# Shaping an antibody against ribosomal protein eL31

The surface we are looking at is a charged helical face, with nonpolar patches between the charges and a border of strands and loops. It belongs to eL31, a protein of the large ribosomal subunit, here from the TACK group of archaea. The binder covering it is an antibody Fv, made of the domains VH and VL.

Target: MSESEAIPERVYVIPLRKAYYVPRKKRANKAVRIIREFVQRHLHVSEVKIGSRLNEYVWSRNCEKPPRKVKVVVRKLDEETAEVDLASE

Starting design: VH: QVQLVQSGAEVKKPGSSVKVSCKASGGSISDFTVSWVRQAPGQGLEWMGWIFHLIDTENYAQKFQGRVIITADESSNTAYMELNSLKSEDTAVYYCAKEAREYYGSIRTPLGGAFDIWGQGTMVTVSS VL: DIVLTQTPLSLPVSLGDQASISCRSSQSLLSSNGYSYFHWYLQKPGQSPKLLIYKVSNRASGVPDRFSGSGSGTDFTLKISRVEAEDLGVYFCSQEDSKNIWTFGAGTKLELK

Computed backbone of the complex, before any changes:
Amino acid sequence: MSESEAIPERVYVIPLRKAYYVPRKKRANKAVRIIREFVQRHLHVSEVKIGSRLNEYVWSRNCEKPPRKVKVVVRKLDEETAEVDLASE
Amino acid sequence: QVQLVQSGAEVKKPGSSVKVSCKASGGSISDFTVSWVRQAPGQGLEWMGWIFHLIDTENYAQKFQGRVIITADESSNTAYMELNSLKSEDTAVYYCAKEAREYYGSIRTPLGGAFDIWGQGTMVTVSS
Amino acid sequence: DIVLTQTPLSLPVSLGDQASISCRSSQSLLSSNGYSYFHWYLQKPGQSPKLLIYKVSNRASGVPDRFSGSGSGTDFTLKISRVEAEDLGVYFCSQEDSKNIWTFGAGTKLELK
């Protein structure tokens, strides 16, 4: 099944449980890395811009307790750049 | 430089299962996408699925959905492909392959699904 | 799934010839930003495939400049300007679609006349 490569937005649920495989003080940073790598892999982009709502969500809880998963909307801005932010509820 | 070394050849009976291993060196198996690709004798390449352990994600070709399980074990630095309910048409060489990455400054970027490092292949023969 | 059709399936050559291999996709591989996730591999006899060209026209590390890739949309071409003995083998095109599904062409065997 092949659809247009140019779908402007996509919704993903990104699992973040492997952020808990690192020491507590590094978990929020690991969660951000997982999000970036997920988007890079799925959209083939080199640069991922983390939106302010997503960043606040990951960090607003203790940096030691990131969420176990996150629902995001992802938009490809150009051939090497994507933007990812929290999906609206 | 990452290297991928696969387990040895196997002979299996129809209806059984096979589990092929793919051990990485020179890098962590969790840090890149590993795909499994097979090649029946005298035929072309057929993609089966991929795993990216870091992001806890697997994807499978529809043809193999329900018969293939792709896993990775970070402690042994090894990926696995298990194919169940084997048939004679599953006779093939099975390859693991790594998605290419390139540094762009300090950022590690995928090369759009290209496979730059391949294991040596594992012959699986299914015969009665 | 996107079907990739390679032509020819067999390409007999003499050493020093130019060679040209075509790959056509059943659907456009052109994204809105102009990229196609389309690649070429060479499989020499008894060996694993090796990446030659990624994203249509980029040579992989260590690939000689006699190899070039071109094309867009549905039509893609691999050219070898001067075939050497080490270039003999089977060439595969491949693509990854927007759902992260790969397909391969059936292969083109480059062989001596």
């Amino acid at each position: 099944m092949s659809e247009s490569e140019a779908i402007p937005e996509r919704v993903y649920v990104i699992p973040l449980r492997k952020a808990y495989y690192v020491p507590r003080k590094k978990r929020a940073n690991k969660a951000v890395r997982i999000i970036r790598e997920f988007v890079q892999r799925h959209l083939h982009v080199s640069e991922v811009k983390i939106g302010s709502r997503l960043n606040e969500y990951v960090w607003s809880r203790n940096c030691e307790k990131p969420p176990r998963k996150v629902k995001v909307v992802v938009r490809k801005l150009d051939e090497e750049t994507a933007e990812v932010d929290l999906a609206s509820e | 430089q990452v290297q991928l070394v696969q387990s040895g050849a196997e002979v299996k009976k129809p209806g059984s299962s096979v589990k092929v291993s793919c051990k990485a060196s020179g890098g962590s198996i969790s840090d890149f996408t590993v795909s499994w690709v097979r090649q029946a004798p005298g035929q072309g390449l057929e993609w089966m699925g991929w795993i990216f352990h870091l992001i806890d994600t697997e994807n499978y070709a529809q043809k193999f959905q329900g018969r293939v399980i792709i896993t990775a074990d970070e402690s042994s630095n090894t990926a696995y492909m298990e194919l169940n309910s084997l048939k004679s048409e599953d006779t093939a060489v099975y390859y693991c392959a790594k998605e290419a990455r390139e540094y762009y400054g300090s950022i590690r970027t995928p090369l759009g699904g290209a496979f730059d490092i391949w294991g040596q292949g594992t012959m699986v023969t299914v015969s009665s | 799934d996107i079907v990739l059709t390679q032509t020819p399936l067999s390409l007999p050559v003499s050493l020093g010839d130019q060679a040209s291999i075509s790959c056509r996709s059943s659907q456009s591989l052109l994204s809105s930003n102009g990229y196609s996730y389309f690649h070429w591999y060479l499989q020499k006899p008894g060996q694993s495939p090796k990446l030659l060209i990624y994203k249509v026209s980029n040579r992989a590390s260590g690939v000689p400049d006699r190899f070039s890739g071109s094309g867009s949309g549905t039509d893609f071409t691999l050219k070898i300007s001067r075939v050497e003995a080490e270039d003999l083998g089977v060439y595969f095109c491949s693509q990854e679609d927007s759902k992260n599904i790969w397909t391969f062409g059936a292969g083109t065997k480059l062989e001596l006349k």

Numbering runs sequentially along each chain. Binder residues carry the label VH or VL, and unlabelled residues belong to the target. Every structure and every effect on binding here is computed, and none is measured. At each step, a script makes substitutions in the working design, our best so far, and we compare the result with it.

## The helical face and its border

When introduced into the starting design, VH L54H + VH I107T is predicted to impair binding. VH Leu54 rests against Ile34 and Glu37, while VH Ile107 has no lasting contact. The variant cannot be placed reliably on the target, so we keep the original. Polar histidine may be a poor neighbor for Ile34, though either substitution could be responsible.

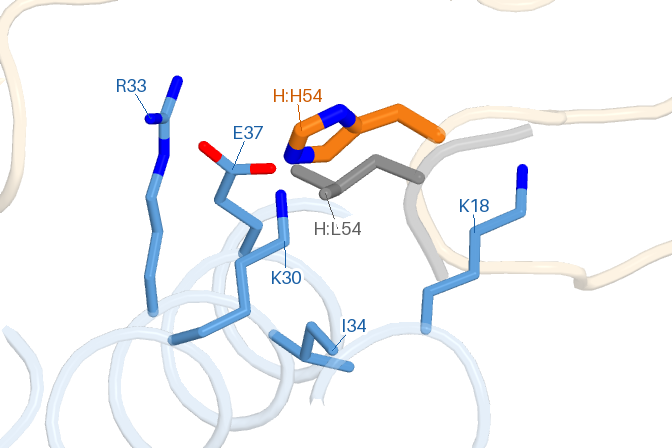
VH L54H near Lys30, Arg33, Ile34 and Glu37, with the old side chain gray, the new one orange and target residues blue. In every panel, a dashed line is a polar contact in that particular model; a bond that most other predictions lack is treated as absent in the text.

Our model estimates that VH I55L + VL Y37K greatly diminishes binding. VH Ile55 lies against Glu37 and Phe38, and VL Tyr37 leans on His44 while hydrogen bonding to Lys76. Leucine branches differently from isoleucine, and the new lysine could repel Lys76. With no dependable pose, these remain guesses, and we drop the pair.

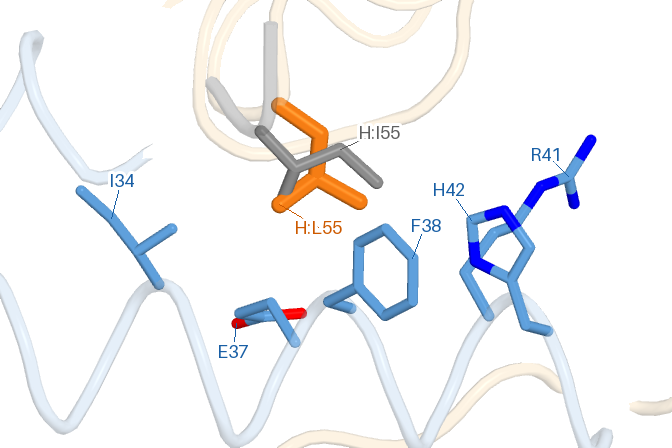
VH I55L beside Ile34, Glu37, Phe38 and Arg41.

When VL E96Y + VL N100H is introduced, predicted binding declines sharply. VL Glu96 forms a salt bridge with Arg41 and a hydrogen bond with His44. VL Asn100 sits against His42 and hydrogen bonds to its backbone. Two bulkier rings plausibly disrupt this polar network, but the variant's position is too uncertain to tell. The starting design stays.

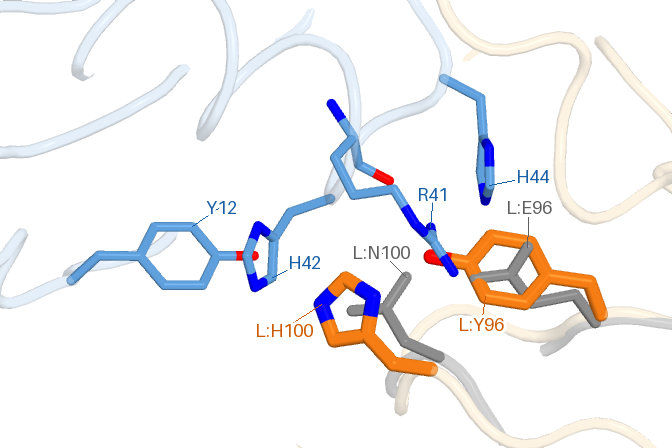
VL E96Y + VL N100H, laid onto the earlier pose, near Arg41, His42 and His44.

In this same binder, VH F52Y + VH L54F is predicted to improve binding. VH Phe52 lies against Glu37 and Arg41; tyrosine keeps the Arg41 contact and hydrogen bonds to Glu37. At VH 54, leucine reaches Ile34 and Glu37, whereas phenylalanine also covers Lys30 and Arg33. Notice that charged side chains have hydrocarbon stems on which a ring can rest. We cannot divide the credit, but the pair becomes our working design, despite losing a salt bridge from VH Asp31 to Arg33.

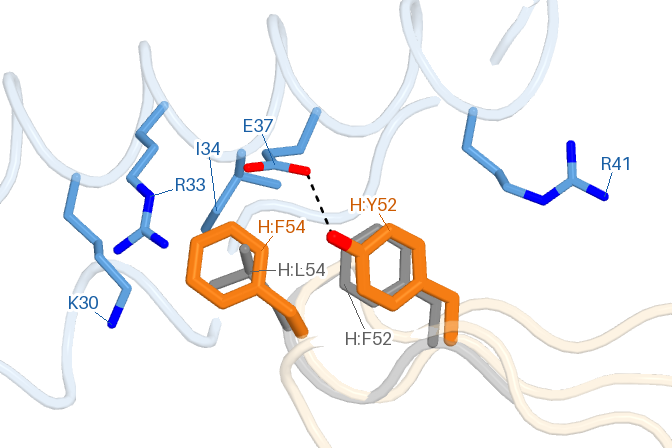
VH F52Y + VH L54F with Lys30, Arg33, Ile34, Glu37 and Arg41.

## Around Glu37 and Arg41

Our model estimates that VH R101M diminishes binding. The arginine forms a salt bridge with Glu37, while methionine, long but uncharged, finds no steady partner. The lost charge pair is the likely cost in this setting, and we keep the arginine.

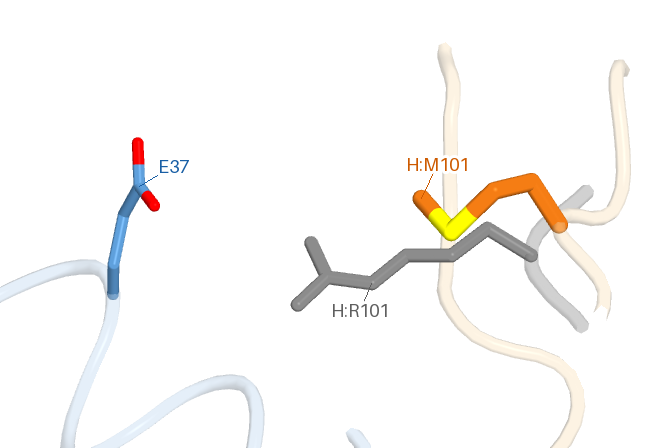
VH R101M near Glu37.

When VH I55Y + VL N33H enters the working design, predicted binding falls steeply. VH Ile55 is our contact with Glu37 and Phe38, whereas VL Asn33 only grazes Lys76, Asp78 and Glu79. The variant has no trustworthy pose, and we set it aside.

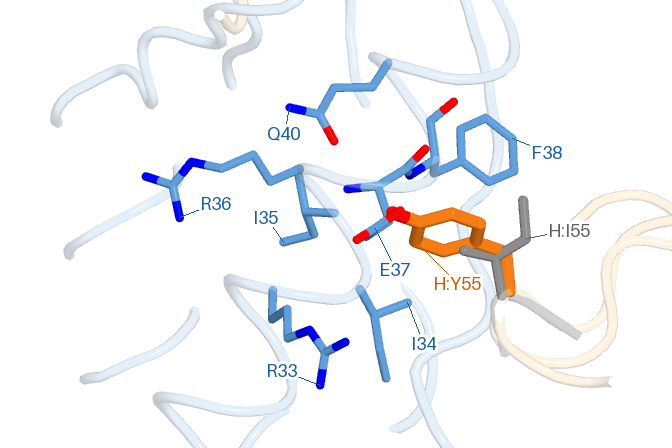
VH I55Y, laid onto the earlier pose, near Ile34, Glu37 and Phe38.

Introduced alone, VH I55Y is predicted to impair binding severely, again leaving the pose unresolved. So the tyrosine is enough to cause a large loss. The space beside Phe38 seems to suit a compact, branched side chain, which would also fit the earlier result with leucine. VH Ile55 stays.

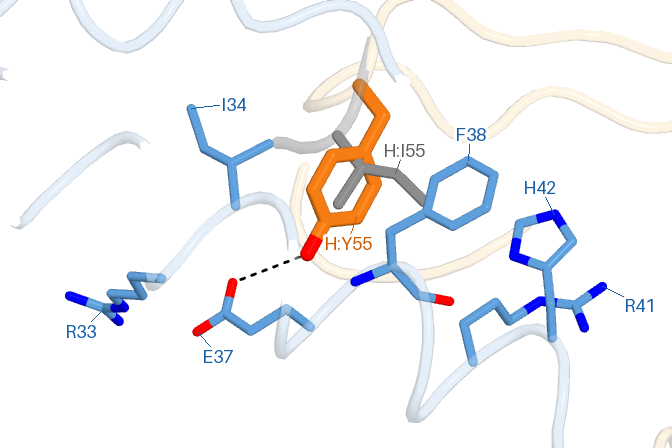
VH I55Y among Ile34, Glu37, Phe38, Arg41 and His42.

Our model estimates that VH R101G + VL E96R strongly diminishes binding. Glycine cannot bridge to Glu37, and the VL substitution puts a positive charge where glutamate pairs with Arg41 and bonds to His44. Repulsion is a reasonable suspicion, but we have two changes and no reliable pose. Neither is kept.

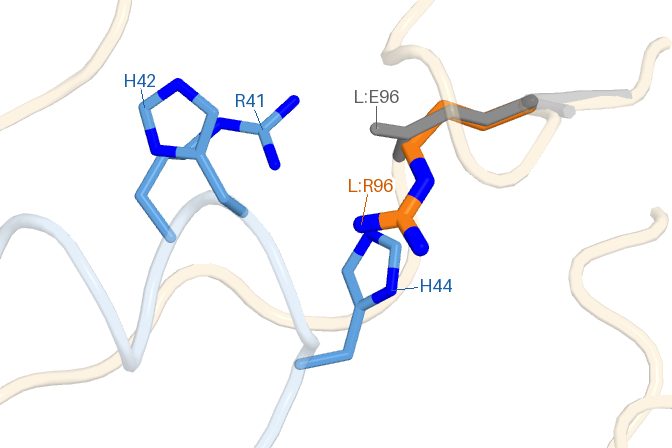
VL E96R, laid onto the earlier pose, near Arg41, His42 and His44.

## The loops at Ser46 and Glu80

When VH T109R is introduced, predicted binding improves. Threonine touches only Ser46. Arginine keeps that contact and extends to Glu80, lying against it and forming a salt bridge. VH Tyr104 now also rests on Glu80, and VL Tyr35 hydrogen bonds to it. A long, positive side chain apparently draws this acidic loop into the interface, and we carry it forward.

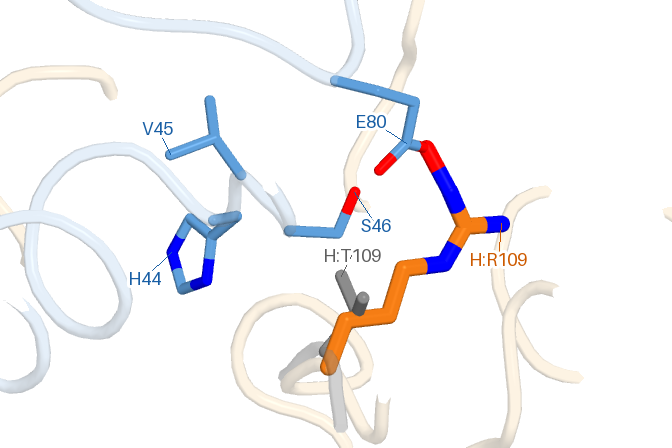
VH T109R with His44, Val45, Ser46 and Glu80.

Placed in this updated binder, VL Y35R has essentially no predicted effect on binding. Tyrosine lies against Glu79 and hydrogen bonds to both Glu79 and Glu80. Arginine instead bonds to the backbones of His44 and Glu79 and forms a salt bridge with Glu80. Elsewhere, VH Thr33 loses its hydrogen bond to Arg41. Gains and losses seem to cancel, so the tyrosine remains.

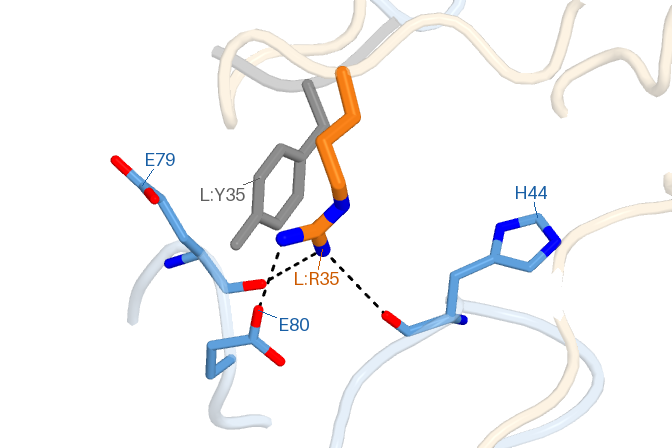
VL Y35R near His44, Glu79 and Glu80.

## The center and the rim

Our model estimates that VH T33S + VL W102T boosts binding. VH Thr33 both hydrogen bonds to Arg41 and presses against it, and serine keeps just the bond. VL Trp102 also rests on Arg41, while threonine has no persistent contact. VH Arg109 and VL Glu96 lose some packing, on Glu80 and His44 respectively. Perhaps Arg41 benefits from less crowding, but the contacts do not explain the gain. We adopt both substitutions.

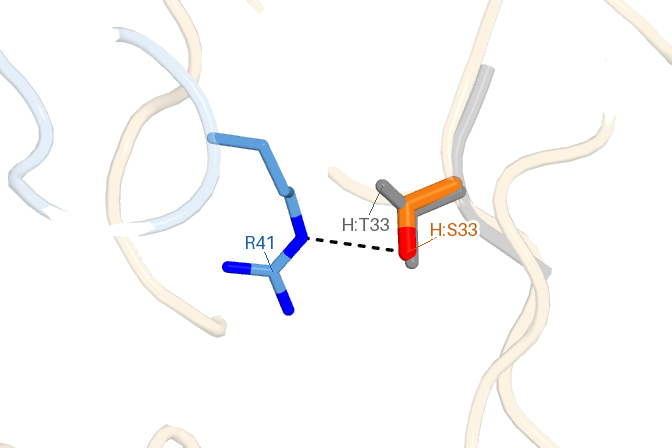
VH T33S beside Arg41.

When VH R101Q + VH Y104E is introduced, predicted binding holds roughly steady. Glutamine gives up the salt bridge to Glu37. Glutamate replaces a ring lying on Ser46 and Glu80 with a negative charge close to Glu80. Both look unfavorable, and a new contact between VH Arg109 and His44 hardly explains the tie. The Glu37 bridge, then, seems dispensable in some settings. The working design is unchanged.

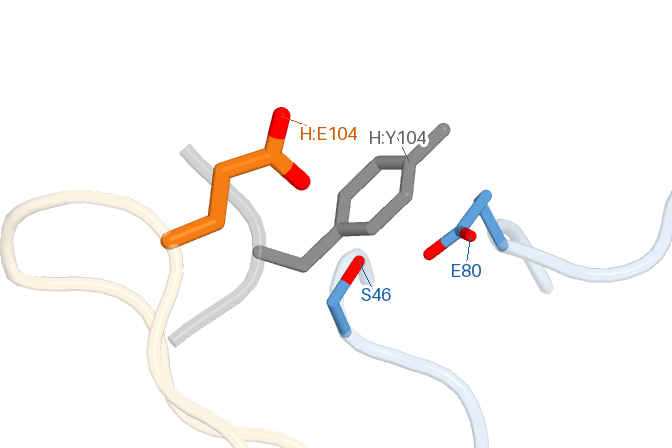
VH Y104E near Ser46 and Glu80.

Added to this binder, VL S31R is predicted to impair binding. Serine makes no stable contact, while arginine brings a positive charge near Arg10, and VL Tyr35 stops resting on Glu79. Repulsion at the rim is a plausible cause, so we keep serine.

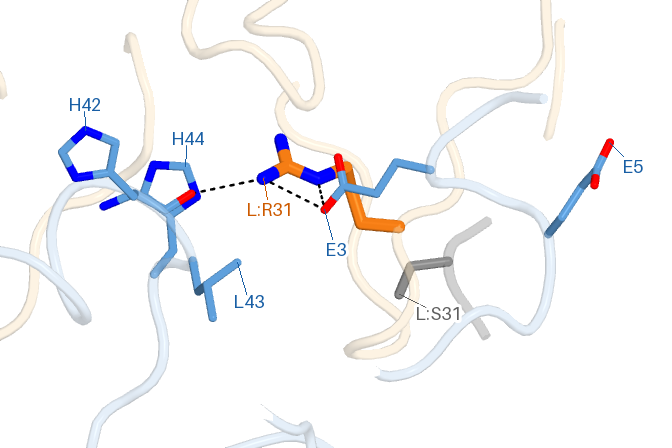
VL S31R with Glu5, His42, Leu43 and His44.

Our model estimates that VH F54E + VL N100G markedly diminishes binding. We remove the ring covering Lys30, Arg33, Ile34 and Glu37, along with the side chain that meets His42, and no convincing pose remains. Glutamate might look attractive near lysine and arginine, but it would also face Ile34 and Glu37. Either substitution could be at fault, and we discard both.

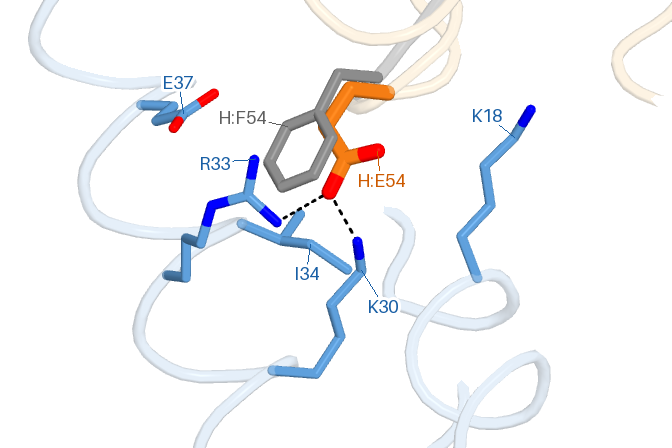
VH F54E near Lys30, Arg33, Ile34 and Glu37.

When VL L30F is introduced, predicted binding stays about level. Neither leucine nor phenylalanine holds a contact with the target, although the backbone of VH Gly112 gains a hydrogen bond to His44. The ring presumably has nothing to rest on, and leucine stays.

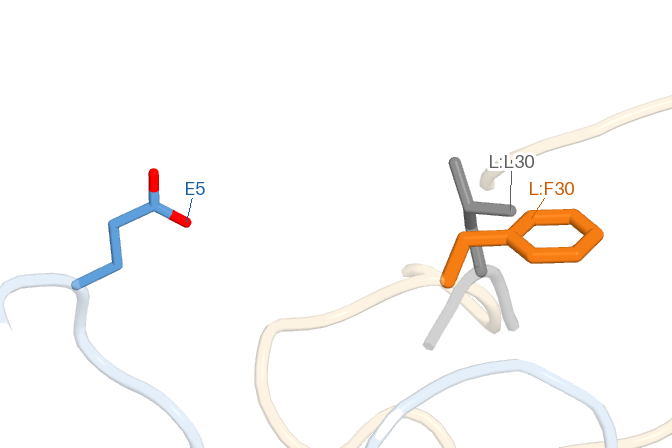
VL L30F near Glu5.

## The whole interface

Our best design overall carries VH T33S + F52Y + L54F + T109R and VL W102T. It is predicted to bind far better than the starting design, and its interface is modelled with confidence.

Final design: VH: QVQLVQSGAEVKKPGSSVKVSCKASGGSISDFSVSWVRQAPGQGLEWMGWIYHFIDTENYAQKFQGRVIITADESSNTAYMELNSLKSEDTAVYYCAKEAREYYGSIRRPLGGAFDIWGQGTMVTVSS VL: DIVLTQTPLSLPVSLGDQASISCRSSQSLLSSNGYSYFHWYLQKPGQSPKLLIYKVSNRASGVPDRFSGSGSGTDFTLKISRVEAEDLGVYFCSQEDSKNITTFGAGTKLELK

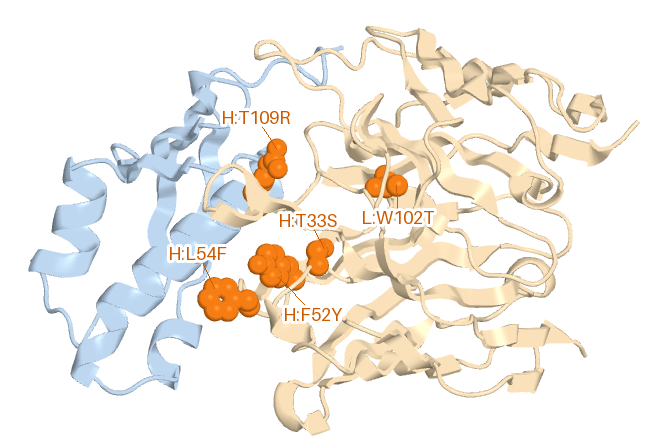
The final complex, with the target pale blue, the binder pale orange and side chains that differ from the start as orange spheres.

## What eL31 wants from a binder

On the helix, the predictions favor nonpolar cover with a close fit: phenylalanine at VH 54, across Lys30, Arg33, Ile34 and Glu37, and isoleucine at VH 55, beside Phe38. Tyrosine at VH 52, tested only alongside that phenylalanine, rests on Arg41 and bonds to Glu37. VH Arg101 also pairs with Glu37, though its value appears to depend on context.

At the center, the favored design meets Arg41 with acids, VH Glu99 and VL Glu96, and a small hydroxyl at VH 33, with threonine replacing the bulky VL Trp102. Around it, VL Asn100 bonds to His42, VL Tyr37 to Lys76, and the untested VH Asp56 pairs with Arg17. At the acidic edge, the predictions favor a long, positive side chain at VH 109 reaching Glu80, while a further arginine at VL 35 adds no clear benefit.

The clearest things to avoid are tyrosine at VH 55, methionine at VH 101 and a positive charge at VL 31, near Arg10. With less certainty, since these changes come only in pairs, the predictions also argue against polar side chains at VH 54 and against replacing VL Tyr37, VL Glu96 or VL Asn100.